# Mutations in a minibinder against ribonuclease VapC

The target was ribonuclease VapC from Acidobacteriota.

Target sequence: MTSILIDSDILIEVSRGRDAGLVTKWDSLARSQAVLVCSPVTVAELWHGARPQEHKILEDLFAVIQCVPIDLEIGRRAGDYLRVFAKSHSVELGDALIAATASLHGLELWTRNRRHYPMKGLAFF

Starting binder: NPPTGGERAEYEAQDERTIELATGLMSAARASAERRAASSSGEERARLNREVFSLLSSLLRVLQGYRRARRARQ

Co-folded model of the target and the binder:
Amino acid sequence: MTSILIDSDILIEVSRGRDAGLVTKWDSLARSQAVLVCSPVTVAELWHGARPQEHKILEDLFAVIQCVPIDLEIGRRAGDYLRVFAKSHSVELGDALIAATASLHGLELWTRNRRHYPMKGLAFF
Amino acid sequence: NPPTGGERAEYEAQDERTIELATGLMSAARASAERRAASSSGEERARLNREVFSLLSSLLRVLQGYRRARRARQ
């Protein structure tokens, strides 16, 4: 109930501090019992742009924002999502994996791009 | 205009200080998160959670500034 699956777009926008709505939501989590989790998809997105000097920082970040592993069930569910939505909503593999993770683990998904997540039964933060 | 040799050395020194600051903030956030995970007190966990999020916010701001400065030099 208190776990929020956060994508990389949110982390980037919080760091910019320009979206007051995002900053307000971030502050509300700080006052709550919420725990942030992420996907290996998000890890890959952050890691590929990292310089060697940033590697230790990212390793520690992912120790704090714990990663939910992708298993067979998540992979199969993501495949089902792609079958239905890849063409109609431009859902990519990463989006499908994040959605499947949220769906199967009962997580609230925090994203700026809800149009990428047309799947029924997803909870959004 | 591309940076001079003196400007490049200054940028590298600034980058190093920024990475040191970010490393310290992240280490502190990890330590607080570890203490939160070990705590059985709801009030202590709430306090540590606020601390973790505060440190993460500071870290994200520092890293955003770092990446912006690097992009401006390219």

All structures and binding effects described here were computed rather than measured, and however plausible, they remain predictions.

## Trial 1: L59→N

L59, in the binder's second helix, lay against target I57. With asparagine there, predicted binding was essentially unchanged, and the parent sequence was kept. N59 found no lasting partner, but the binder shifted and made other contacts, which may have compensated.

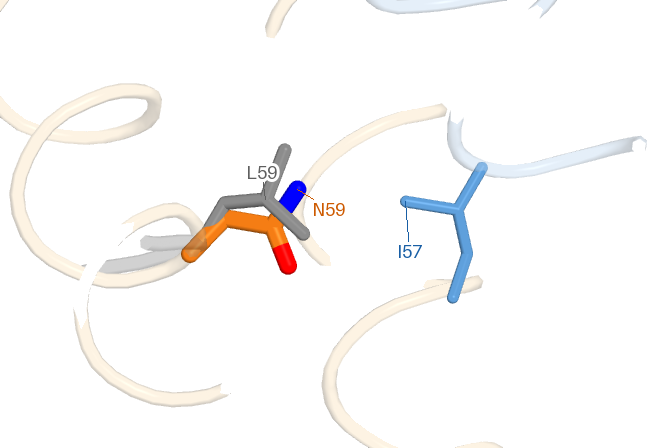
L59→N beside target I57, with the old side chain gray, the new one orange and target residues blue. Each close-up shows one of several predicted models, with close polar atoms joined by dashes; the text goes by what most predictions agree on, which may be fewer bonds.

## Trial 2: S57→L

Binder S57, also in the second helix, formed a hydrogen bond with target W26. Leucine was predicted to boost binding and entered the parent sequence. It rested against target V14 and W26, suggesting that covering this nonpolar patch was worth more than the hydrogen bond.

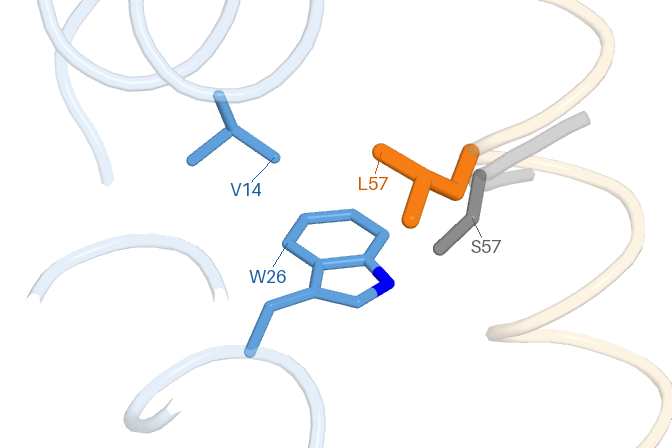
S57→L with target V14 and W26.

## Trial 3: N49→F

Binder N49 made hydrogen bonds to the target backbone at L29, A30 and S32. On mutation to phenylalanine, predicted affinity decreased sharply, and the variant was discarded. No reliable binding arrangement emerged. The bulky ring, unable to replace the amide's hydrogen bonds, probably removed an anchor.

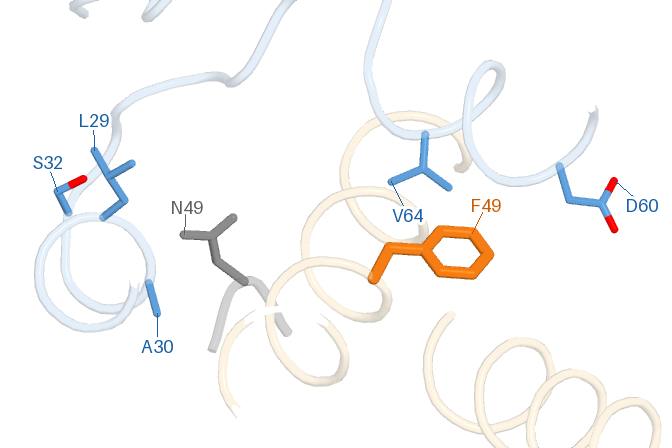
N49→F laid onto the earlier pose, with target L29, A30, S32, D60 and V64.

## Trial 4: Q64→F

Binder Q64 leaned against target R16. The modelled interaction got stronger with phenylalanine, and this variant became the parent sequence. The ring reached target L11, I12 and L46, a hydrophobic cluster that presumably suited it better than it did a polar amide.

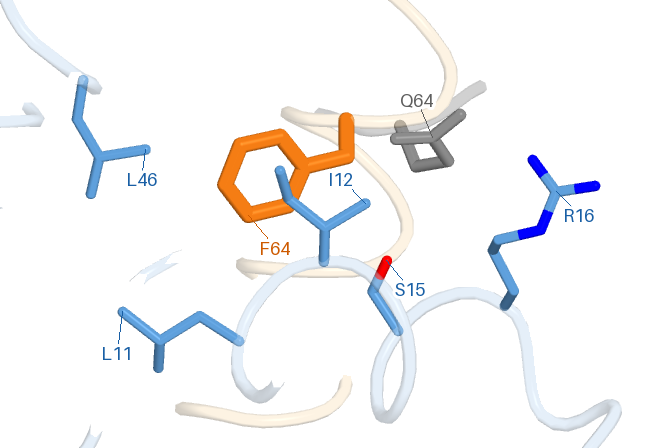
Q64→F with target L11, I12, S15, R16 and L46.

## Trial 5: R67→K

Binder R67 formed a salt bridge with target E54 and a hydrogen bond to the backbone of target L46. Lysine reduced predicted binding and was not retained. It preserved the salt bridge but lost the backbone bond, so arginine's broader guanidinium group seemed to offer more than charge alone.

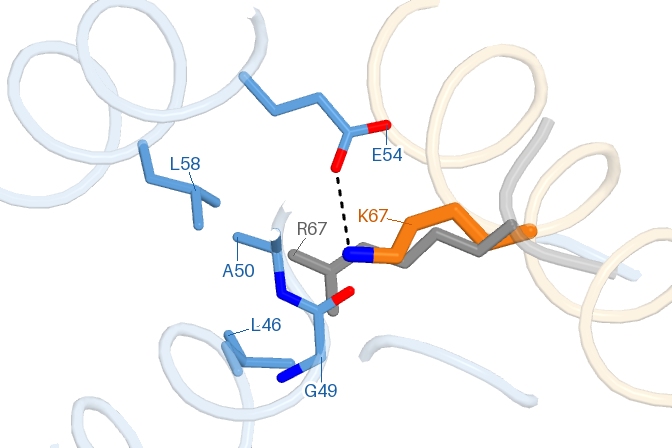
R67→K with target L46, G49, A50, E54 and L58.

## Trial 6: R61→V and R70→G

Binder R61 touched target S15, while binder R70 lay against the like-charged target R51. Together, valine and glycine were predicted to diminish binding, and both were dropped. V61 still touched S15, G70 had no stable contact, and the binder shifted. Glycine may have loosened the helix, but neither mutation could be blamed individually.

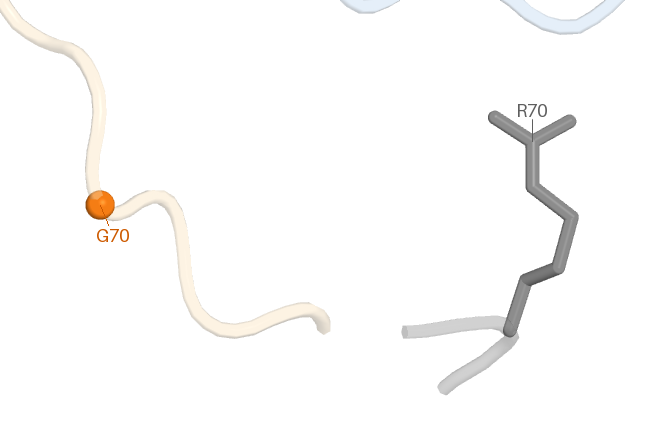
R70→G, with the old binder laid onto the new pose and no target residue near enough to draw.

## Trial 7: S58→D

Binder S58 had no persistent contact with the target. Aspartate left predicted affinity about where it was, so the parent sequence stood. D58 likewise had no partner, which probably explained why the added charge mattered little.

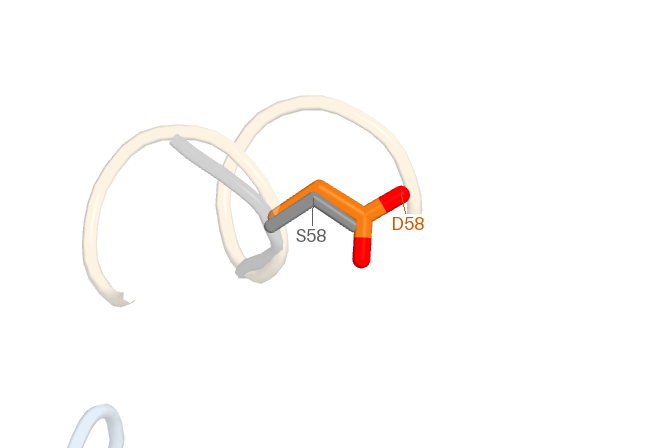
S58→D, with no target residue near enough to draw.

## Trial 8: N49→F and L56→W

Binder N49 held the target backbone at L29, A30 and S32, and binder L56 sat against target W26 and V64. With both made aromatic, the modelled interaction got far weaker, and the pair was rejected. The complex could not be modelled with confidence. Since N49→F had done this alone, the tryptophan's own effect remained unknown.

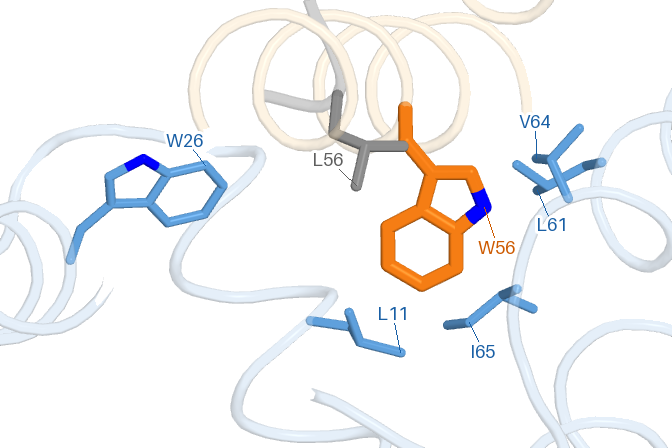
L56→W with target L11, W26, L61, V64 and I65.

## Trial 9: R50→K

Binder R50 rested on target R31. Predicted binding was much the same with lysine, and arginine stayed. K50 only grazed target A30 and R31, suggesting that close contact here contributed little.

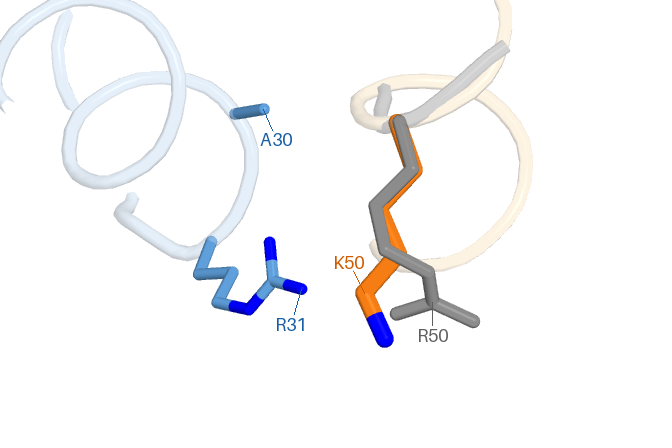
R50→K with target A30 and R31.

## Trial 10: R61→S

Binder R61, which contacted target S15, was shortened to serine. Predicted affinity decreased, and the parent sequence was retained. S61 gained a hydrogen bond to the S15 backbone, while binder I19, M26 and R30 lost contacts farther away. The local change did not readily explain the result.

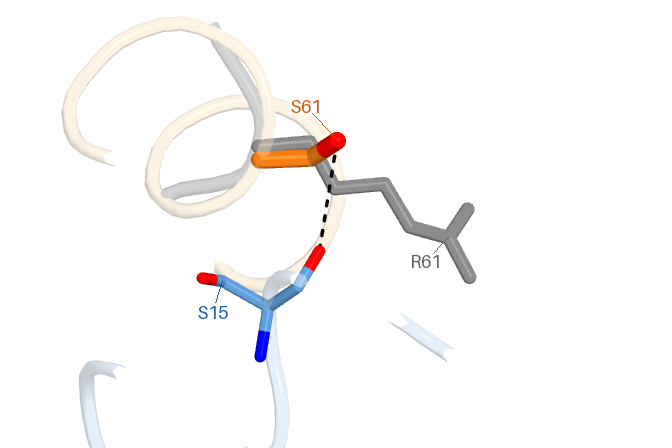
R61→S with target S15.

## Trial 11: R70→Y

Binder R70, lying against target R51, was replaced by tyrosine. The mutation was predicted to diminish binding and was set aside. Y70 touched target L46, G49, A50, E54 and L58 and made a hydrogen bond to E54. However, binder R67 lost its bond to the L46 backbone and moved near the like-charged R51. Disturbing this neighbor may have outweighed the new contacts.

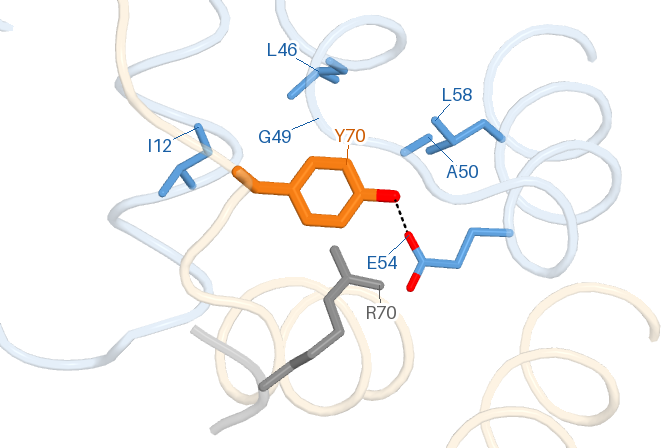
R70→Y, with the old binder laid onto the new pose, beside target I12, L46, G49, A50, E54 and L58.

## Trial 12: M26→A and R47→E

M26, in the binder's first helix, spread across target I57, D60, L61 and V64, whereas R47, in the second, had no regular partner. Predicted binding was improved by the pair, and both joined the parent sequence. A26 touched only I57, and E47 stayed clear of the target, but binder A22 now reached I57 and binder L59 and L60 reached target L61. Removing bulk may have let the helices settle closer, although the charge reversal could also have contributed.

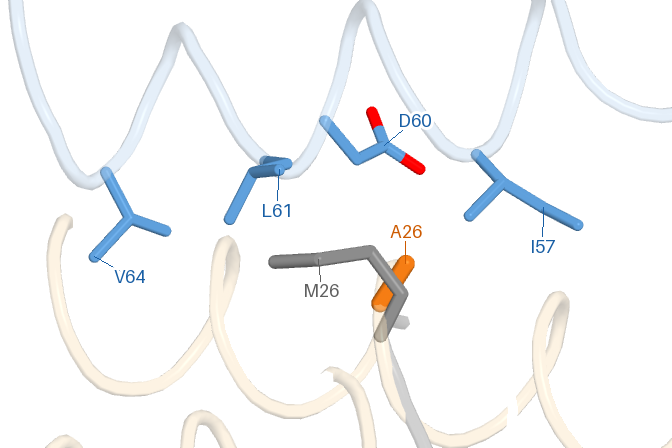
M26→A with target I57, D60, L61 and V64.

## Trial 13: L63→F

Binder L63 lay alongside target E54. Phenylalanine made no clear difference to predicted affinity and was not adopted. The ring extended to target I57 and L58, but binder L60 lost touch with target L61, so gains and losses may have cancelled.

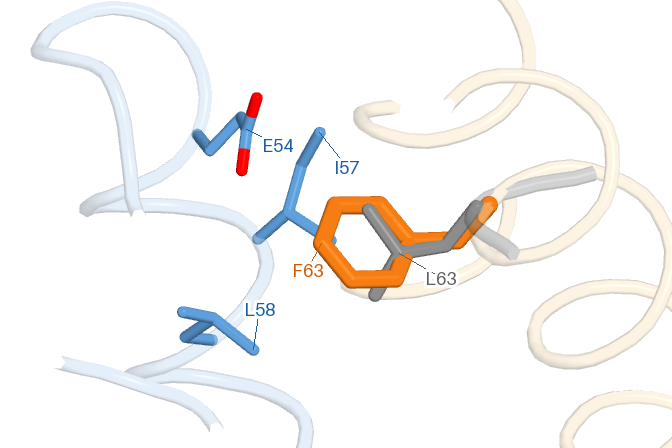
L63→F with target E54, I57 and L58.

## Trial 14: F53→L

Binder F53 nestled among target W26, L29, A30 and L36, and its backbone made a hydrogen bond to W26. With leucine, the modelled interaction was about as strong, and the parent sequence remained in place. L53 kept these contacts except the one with L36, suggesting that an aliphatic side chain was sufficient.

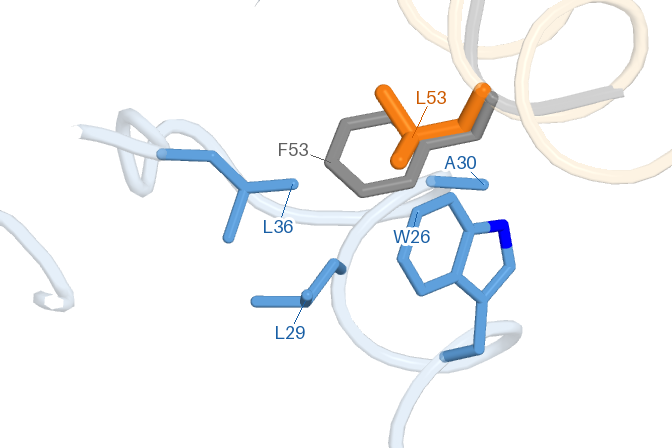
F53→L with target W26, L29, A30 and L36.

## Trial 15: L57→Y and R68→Y

Binder L57 covered target V14 and W26, and binder R68 lay against the like-charged target R16. Placing tyrosine at both positions reduced predicted binding, so neither was carried forward. Each tyrosine kept its predecessor's partners, but binder F64 lost target L11 and I12, and binder L60 lost target L61. The rings may have disturbed that hydrophobic fit, though their separate effects were unresolved.

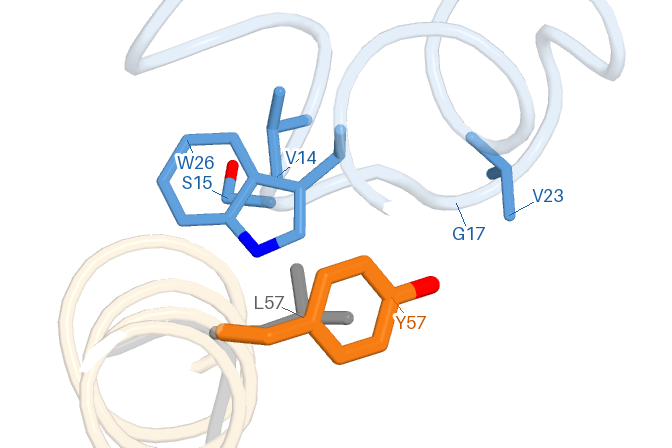
L57→Y with target V14, S15, G17, V23 and W26.

## Trial 16: R61→S

Binder R61, by now only brushing target S15, was again changed to serine. This time predicted binding was effectively unchanged, and the parent sequence was kept. S61 was just as loosely engaged with S15. The contrast with trial 10 suggested that this position's effect depended on the rest of the binder.

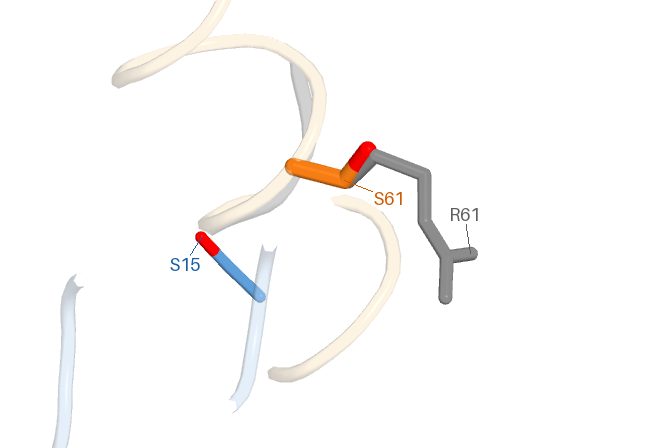
R61→S with target S15.

## The final design

The best design was the one from trial 12, carrying M26→A, R47→E, S57→L and Q64→F. Its predicted affinity was far higher than that of the starting binder, and its interface was modelled with confidence.

Final sequence: NPPTGGERAEYEAQDERTIELATGLASAARASAERRAASSSGEERAELNREVFSLLLSLLRVLFGYRRARRARQ

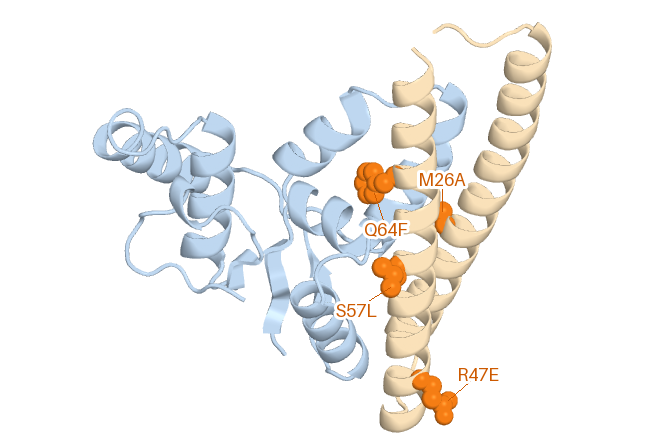
The whole final complex, with the target pale blue, the binder pale orange and the side chains that differ from the start as orange spheres.

## What the target wants from a binder

The predictions favored a nonpolar face along the binder's second helix, with leucine at 57 against target V14 and W26, and phenylalanine at 64 against target L11, I12 and L46. Binder L56, L59 and L60 completed this face, although 59 tolerated asparagine in the starting design. Leucine and phenylalanine served about equally at binder positions 53 and 63.

Polar anchors flanked this face. The models preferred asparagine at binder position 49, bonded to the target backbone from L29 to S32, and arginine at 67, engaging target E54 and the L46 backbone. Arginine also fared best at 70, where it ultimately formed a salt bridge with E54 despite lying near target R51. In the first helix, alanine at 26, beside target I57, was favored in combination with glutamate at 47 in the second.

The predictions argued most strongly against phenylalanine at binder position 49, and also against lysine at 67, tyrosine at 70, paired tyrosines at 57 and 68, and valine at 61 with glycine at 70. Additional contacts did not ensure stronger modelled binding, particularly when they came at the expense of a neighbor's.